The target was the regulatory protein RecX from Flavobacteriales.

Target sequence: MKKNTLSYDEIKSKAQSYCAYQERCHMEVENKLRSYSTSKEEIDNIIYELIKNNYLNETRFAQAFSRGKFKFKNWGKMRIKMELEKRKVSKKNIELGMNEINEEDYKKKLDELFQKCINKFQKYDKQQMKKKIFDYLNYRGWEYDKIFNKLNEL

Starting minibinder sequence: GMTKKEKLKKYKKDLKRLARVMKKAGASDKIIANFIALSILILLGNPKIFMKVYKFFIKKYKKKIAAQ

Co-folded model of the target and the binder:
């Protein structure tokens, strides 16, 4: 008996549960399967079956990722795109994911974050306050022209 | 890491080019001065971030100049 080895069916079942828990990208699933010492051929077969049976869908992943990071982490599109690229998501699926963020909501969130930053950093002199606001928004991946347009209002 | 003086010396030409391109694009002297002052603070914090901001705005303003 192989010690600490899983059968193909056991690995497939674990992969299905992994995808059912939350939307996954292909890279996440491949890495999970490698952690079980799954062969390359078995990985390819399991991923094909996960896609065929709709457990795994890169478009759904990109859309859920974009909505969630925008809503709960206040990320701008530059950071959402960068993080999706790190996960090997295709350019088309990144576009489809980010299209889940409508432009009115995007503008409104930037305005809200900007006002919160002013309140948070109002004790600094004007120049240092602008720098603090830039760092806050830049880290979250808001676009440079949008950041500087807001900073010019000060 | 570089000192503040070394950062300013190394990136002096980039700061001058940014100001010049902004002026050609129609920005007022007040807007340029404020933008350069903030750019210096960004540069002193992290030159790599400054260069990303610089390249973005150079491209943007050159496109604006070409559309005039």
């Amino acid at each position: 008996m192989k010690k600490n080895t899983l059968s193909y069916d056991e690995i497939k079942s674990k992969a299905q549960s992994y995808c059912a828990y939350q939307e996954r990208c292909h890279m996440e699933v491949e890495n999970k399967l490698r952690s079980y010492s799954t062969s390359k051929e078995e990985i390819d077969n399991i991923i094909y079956e996960l896609i065929k049976n709709n457990y795994l869908n890169e478009t759904r992943f990109a859309q859920a990722f974009s909505r969630g990071k925008f809503k709960f982490k206040n990320w701008g599109k530059m950071r959402i795109k960068m993080e999706l690229e790190k996960r090997k998501v295709s350019k088309k699926n990144i576009e489809l994911g980010m299209n889940e963020i409508n432009e009115e909501d995007y503008k409104k969130k930037l305005d809200e974050l900007f006002q919160k930053c002013i309140n948070k950093f109002q004790k600094y002199d004007k120049q240092q306050m602008k720098k603090k606001i830039f760092d806050y928004l830049n880290y979250r991946g808001w676009e440079y022209d949008k950041i500087f347009n807001k900073l010019n209002e000060l | 890491g570089m000192t503040k003086k070394e950062k300013l010396k190394k990136y002096k030409k980039d700061l001058k080019r940014l100001a010049r391109v902004m002026k050609k694009a129609g920005a007022s002297d007040k807007i340029i001065a404020n933008f350069i002052a903030l750019s210096i603070l960004i540069l002193l914090g992290n030159p790599k971030i400054f260069m990303k901001v610089y390249k973005f705005f150079i491209k943007k303003y050159k496109k604006k100049i070409a559309a005039q």

Nothing was measured at the bench: all structures and effects on binding were predicted by a model.

## Trial 1: Leu41Phe

Leu41Phe made a much poorer predicted binder than the starting design, which remained the parent sequence. Leu41, on the binder's second helix, had rested against target Gln127 and Lys131. With phenylalanine there, the binder could not be placed reliably, perhaps because a rigid ring fitted poorly against these long polar side chains.

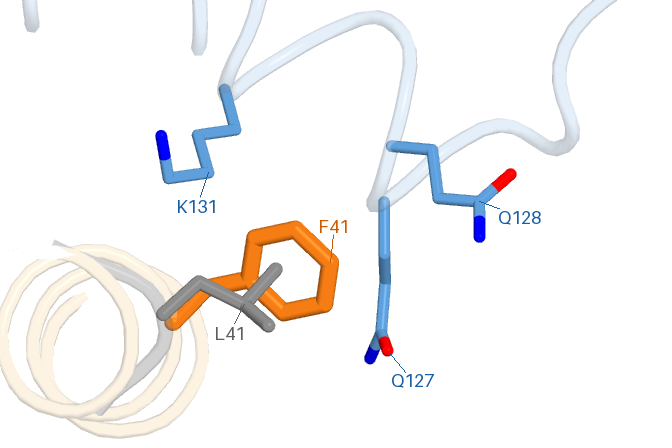
Leu41Phe, with the old side chain in gray, the new one in orange, and target Gln127, Gln128 and Lys131 in blue. These views use one predicted model apiece and draw its polar contacts as dashes; the description keeps to bonds found in a majority of the models.

## Trial 2: Leu41Trp

With Leu41Trp, the design was a poorer predicted binder. Leucine's packing against target Gln127 and Lys131 gave way to an uncertain binding position. Tryptophan is larger than phenylalanine yet cost less, so size alone did not account for the losses.

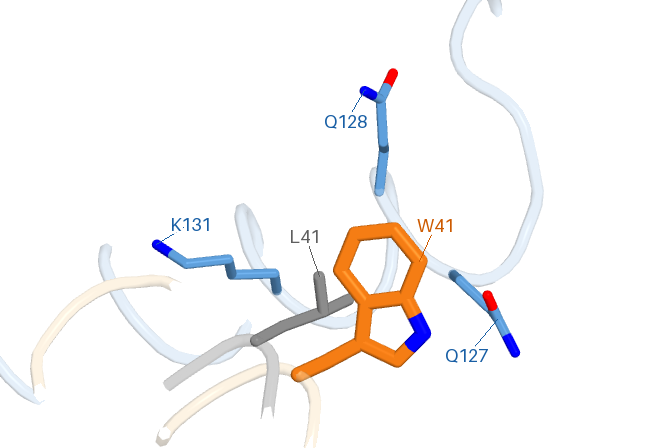
Leu41Trp beside target Gln127, Gln128 and Lys131.

## Trial 3: Leu41Tyr

Leu41Tyr also gave a poorer predicted binder. Unlike leucine, tyrosine has a hydroxyl that could in principle hydrogen-bond to target Gln127 or Lys131, but no dependable arrangement emerged to show such a bond.

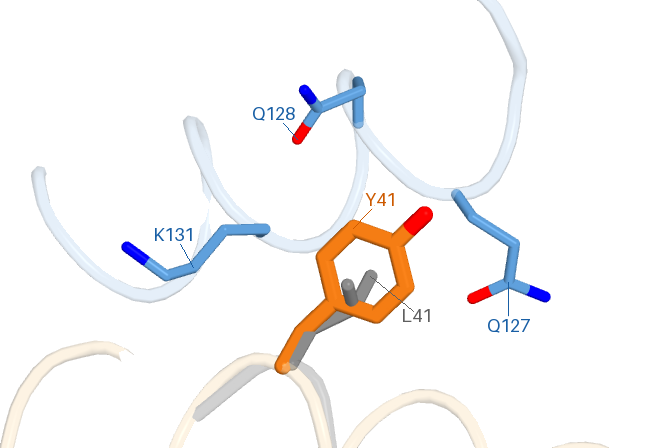
Leu41Tyr with target Gln127, Gln128 and Lys131.

## Trial 4: Ala37Gly

Ala37Gly produced a better predicted binder and became the parent sequence. Alanine, on the binder's second helix, had only grazed target Gln127, and glycine did the same, so the contacts did not explain the gain. Glycine usually destabilizes a helix, but removing the methyl group may have let nearby side chains settle more comfortably.

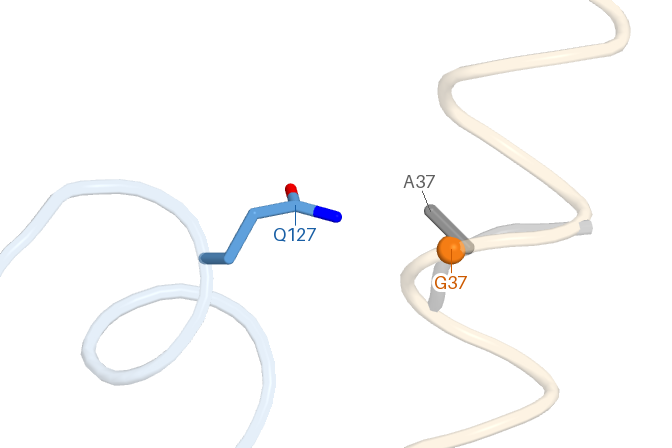
Ala37Gly next to target Gln127.

## Trial 5: Phe57Leu

The Phe57Leu variant was a poorer predicted binder and was dropped. On the binder's third helix, Phe57 had lain against target Tyr144, Asp145 and Phe148; leucine no longer reached Tyr144. The binder also shifted: its Leu41 moved from target Gln127 to Lys130, and its Leu38 lost Lys130. The broad ring may have helped set the binder's orientation.

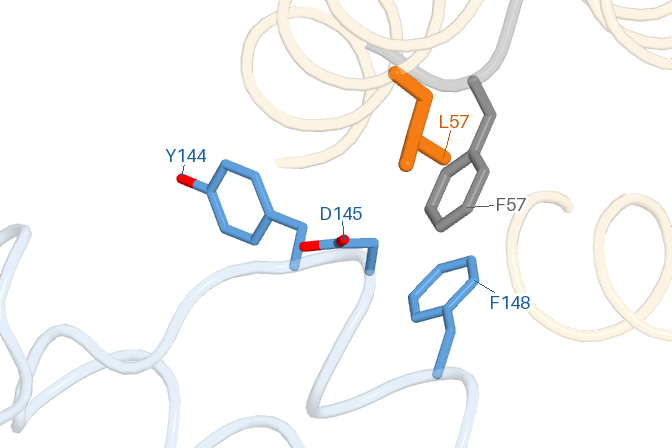
Phe57Leu with target Tyr144, Asp145 and Phe148.

## Trial 6: Ile42Glu

Ile42Glu left the design a far poorer predicted binder. In the parent sequence, this second-helix isoleucine contacted target Lys131, Phe134 and Phe148, whereas the variant had no well-defined placement. Burying a carboxylate against aromatic rings probably cost more than pairing with the lysine could repay.

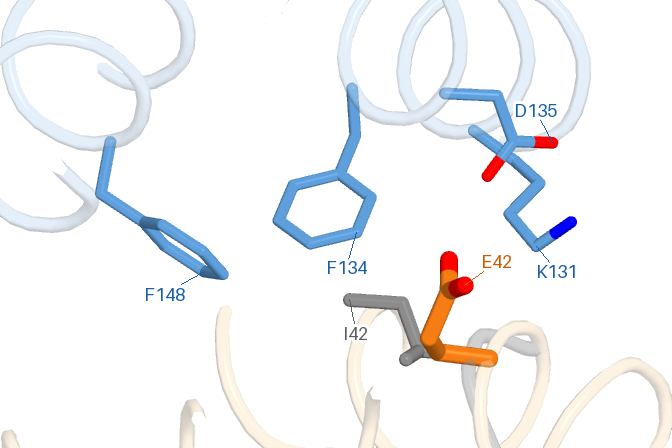
Ile42Glu, overlaid on the parent's pose, with target Lys131, Phe134, Asp135 and Phe148.

## Trial 7: Phe35Val

Phe35Val yielded a comparable predicted binder, and the parent sequence was retained. At this second-helix position, valine preserved phenylalanine's contact with target Phe148, suggesting that a ring was not essential. Binder Asn34 and Leu38 gained packing against target Asn152 and Leu151, respectively, and binder Lys60 formed a salt bridge with target Asp145, while binder Leu41 lost target Gln127.

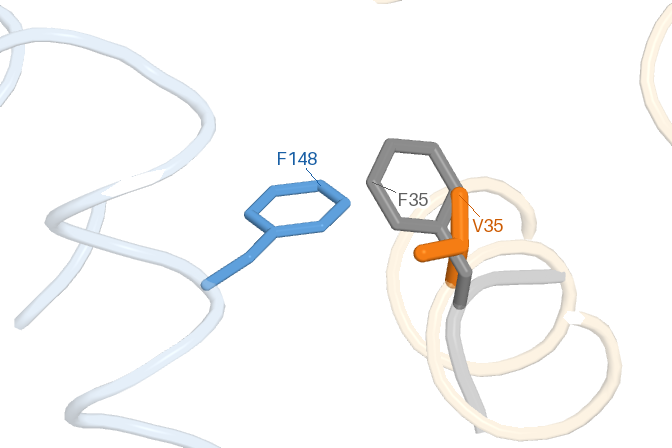
Phe35Val and target Phe148, with the parent overlaid on the new pose.

## Trial 8: Val53Phe

Val53Phe resulted in a much poorer predicted binder. Val53, on the binder's third helix, had nestled among target Phe134, Tyr144 and Phe148. Phenylalanine missed Phe148, as binder Leu38 now did too, and binder Lys52 lost target Tyr144. The larger side chain probably propped the surfaces apart, even though it matched the site's hydrophobic character.

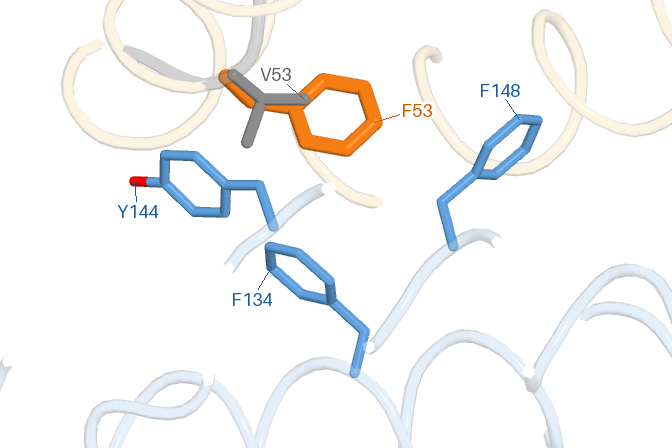
Val53Phe among target Phe134, Tyr144 and Phe148.

## Trial 9: Leu41His

The design carrying Leu41His was a far poorer predicted binder. Leucine had leaned on target Gln127 and Lys131; histidine left the complex without a trustworthy geometry. Every ring tried here had lost ground, whatever its polarity, suggesting that leucine's branched aliphatic shape better suited the methylene groups of these target side chains.

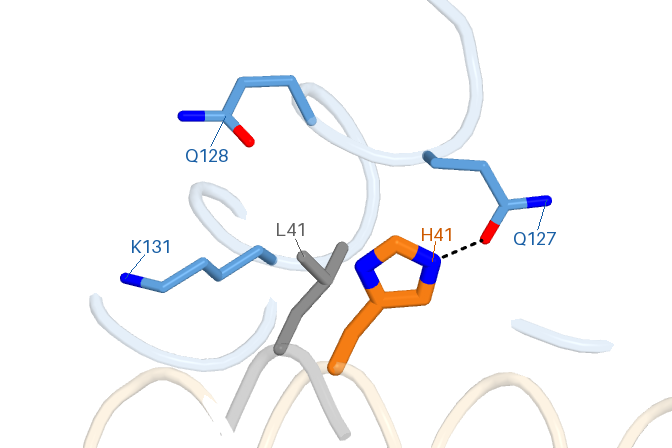
Leu41His near target Gln127, Gln128 and Lys131.

## Trial 10: Asn34Glu

Asn34Glu made a better predicted binder and joined Ala37Gly in the parent sequence. Asparagine, on the binder's second helix, had only brushed target Gln127, whereas Glu34 made a hydrogen bond to it involving the backbone. That bond may have anchored this end of the interface, outweighing the loss of packing between binder Phe57 and target Tyr144.

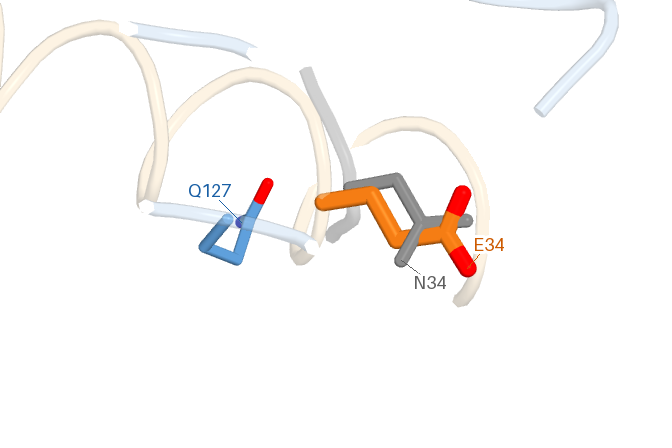
Asn34Glu beside target Gln127.

## Trial 11: Gly45Asp

Gly45Asp gave neither a better nor a poorer predicted binder and was not kept. Glycine, on the binder's second helix, had made no lasting target contact. Aspartate packed against target Lys131 and formed a salt bridge with it, and binder Phe57 regained target Tyr144. However, the new carboxylate also sat near target Asp135, and repulsion may have cancelled the benefit.

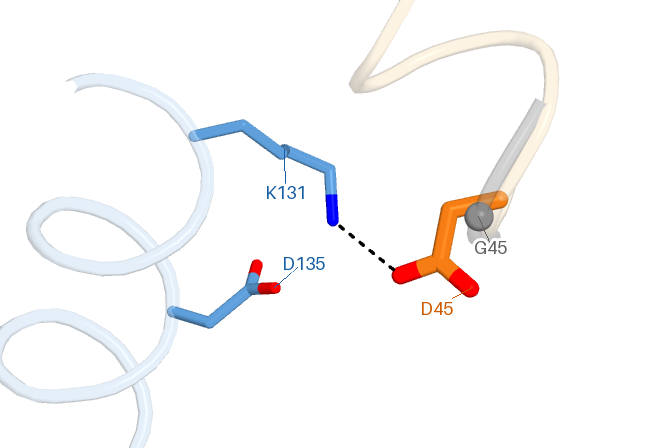
Gly45Asp with target Lys131 and Asp135.

## Trial 12: Ile31Leu

With Ile31Leu, the design was about as good a predicted binder as before, and the parent sequence stood. This second-helix isoleucine had no consistent target partner, and leucine only skimmed target Asn152. Binder Phe57 again recovered target Tyr144 without a net gain. The result was consistent with a conservative mutation at the edge of the interface.

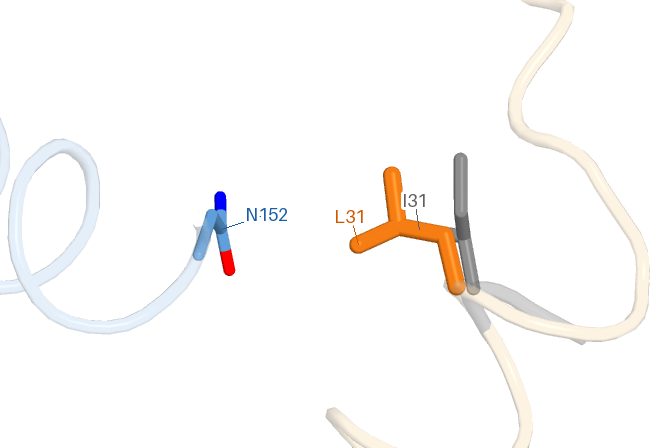
Ile31Leu near target Asn152.

## Trial 13: Phe57Leu

Phe57Leu, now made in the parent sequence containing Glu34, gave a much poorer predicted binder. Phenylalanine had rested on target Phe148, but leucine held no stable target contact. The binder shifted, and its Leu38 also lost Phe148. The penalty was greater than in trial 5, possibly because position 57 now had no other contact to fall back on.

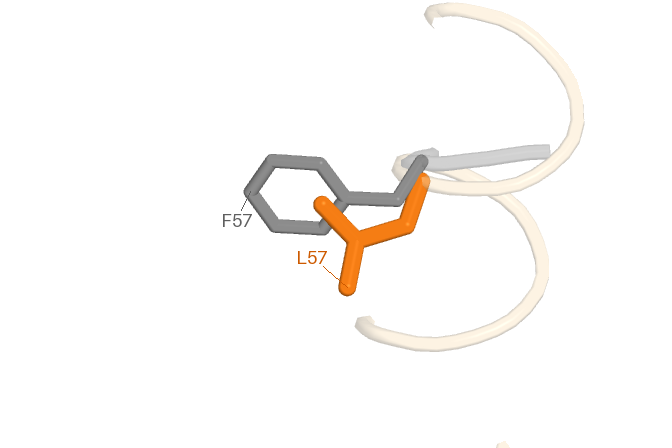
Phe57Leu, with the parent overlaid on the new pose and no target residue close enough to draw.

## Trial 14: Lys13Arg

Lys13Arg turned the design into a far poorer predicted binder. Neither lysine nor arginine at this site on the binder's first helix engaged the target consistently, yet the binder adopted a different pose. The local contacts offered no explanation for so large an effect from a mutation that preserved charge.

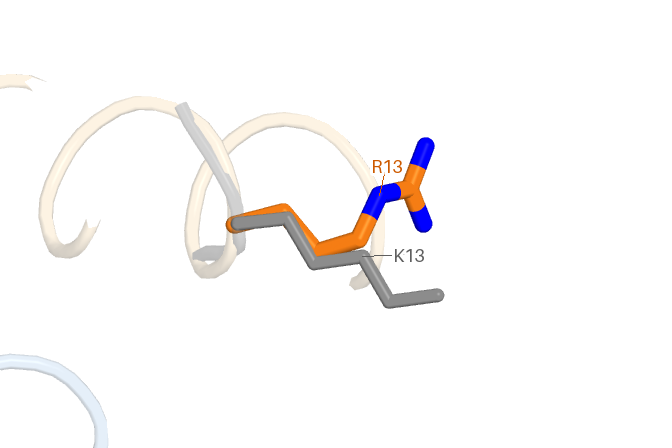
Lys13Arg, with the parent overlaid on the new pose and no target residue near enough to show.

## Trial 15: Leu38Lys

The Leu38Lys variant was a much poorer predicted binder. Leu38, on the binder's second helix, had spanned target Lys130, Lys131 and Phe148, and no reliable complex was found after the mutation. Lysine probably sacrificed hydrophobic packing while bringing a positive charge toward the target's own lysines.

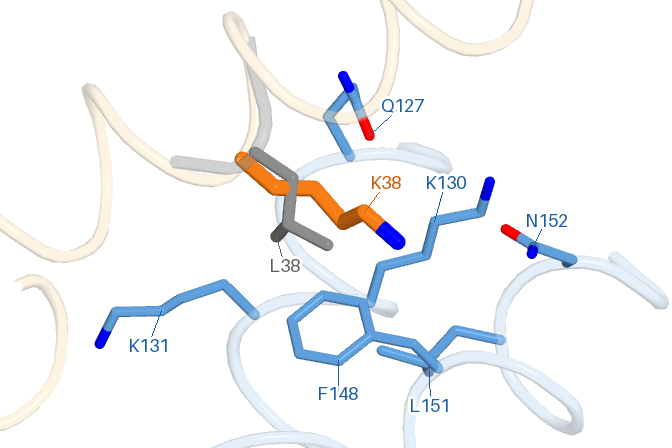
Leu38Lys, overlaid on the parent's pose, with target residues including Lys130, Lys131 and Phe148.

## Trial 16: Leu38Ser

Leu38Ser likewise produced a far poorer predicted binder. Serine kept leucine's contact with target Phe148 but lost Lys130 and Lys131. Binder Leu41 and Ile42 also came away from Lys131, and binder Glu34 lost its hydrogen bond to target Gln127. New packing of binder Ile42 on target Phe148, and of binder Phe57 on target Tyr144 and Asp145, did not compensate. Because neutral serine also fared badly, leucine's nonpolar bulk seemed to matter.

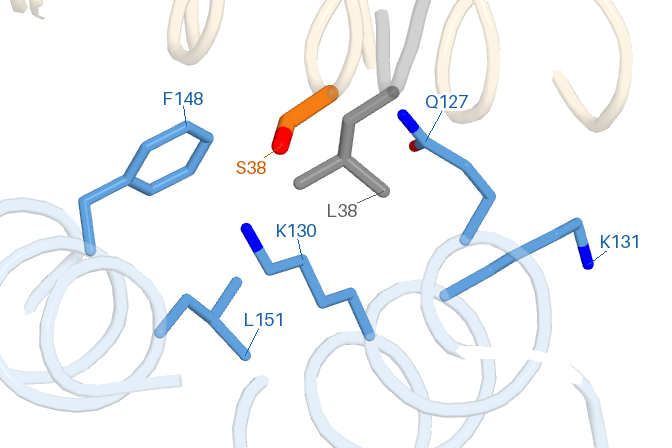
Leu38Ser with target Gln127, Lys130, Lys131, Phe148 and Leu151.

## Trial 17: Ile42Trp

Ile42Trp made the design a much poorer predicted binder. Tryptophan retained isoleucine's contacts with target Lys131 and Phe134 and added a hydrogen bond to target Asp135, while binder Glu34 gained a salt bridge to target Lys130. On the binder's third helix, however, Ile49 lost target Phe134 and Lys52 lost target Tyr144. The bulky indole may have displaced packing worth more than the new polar bonds.

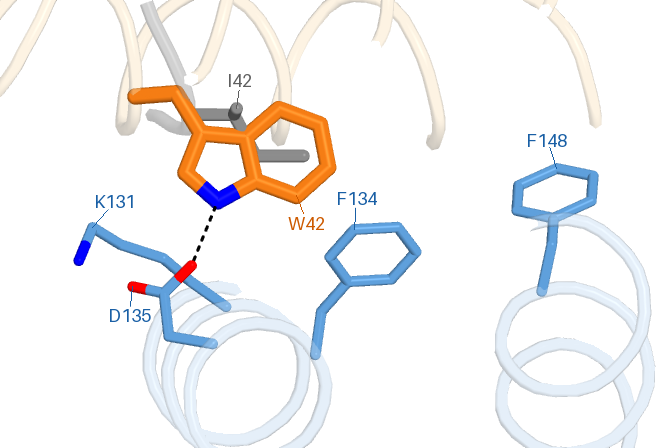
Ile42Trp with target Lys131, Phe134, Asp135 and Phe148.

## Trial 18: Val53Glu

Val53Glu gave a far poorer predicted binder. Valine had fitted against target Phe134, Tyr144 and Phe148, while the glutamate variant could not be positioned with any certainty. These rings probably offered little to replace the water that a carboxylate would shed on binding.

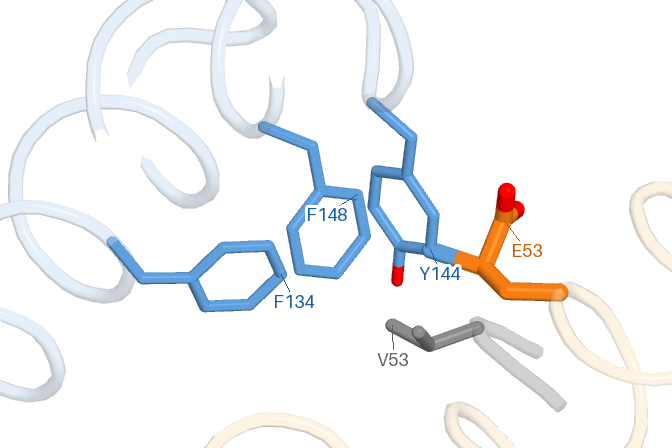
Val53Glu beside target Phe134, Tyr144 and Phe148.

## The final design and the target's preferences

The best design carried Asn34Glu+Ala37Gly. It was a far better predicted binder than the starting design, with a confidently modelled interface.

Final sequence: GMTKKEKLKKYKKDLKRLARVMKKAGASDKIIAEFIGLSILILLGNPKIFMKVYKFFIKKYKKKIAAQ

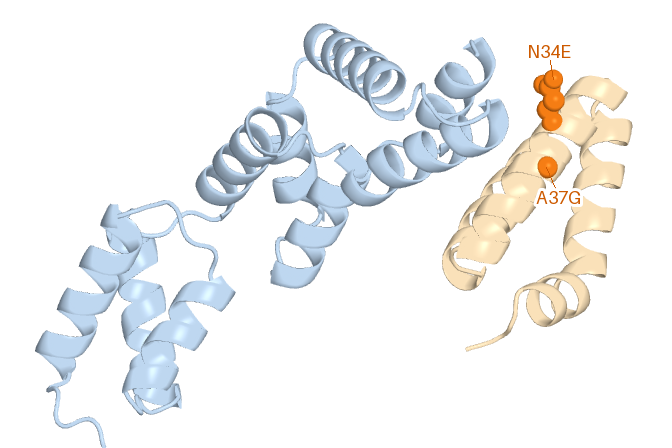
The final complex, with the target in pale blue, the binder in pale orange and Asn34Glu+Ala37Gly as orange spheres.

The predictions favored a closely fitted hydrophobic face on the binder's second and third helices. Binder Leu38, Leu41 and Ile42 together covered target Gln127, Gln128, Lys130 and Lys131 and extended to Phe134 and Phe148. Binder Val53 sat among target Phe134, Tyr144 and Phe148, an aromatic patch also contacted by binder Phe35, Ile49, Lys52, Phe56 and Phe57. Polar support came from binder Glu34, hydrogen-bonded to target Gln127, and binder Lys60, paired with target Asp145.

Among the binder residues tried, the predictions preferred medium-sized aliphatic side chains at 38, 41 and 42, compact valine at 53, phenylalanine at 57, glutamate at 34 and glycine at 37. Positions 31, 35 and 45 tolerated the mutation each received, while lysine was preferred at 13 for unclear reasons. The predictions argued against rings at 41, 42 and 53, charges at 38, 42 and 53, and smaller side chains at 38 and 57.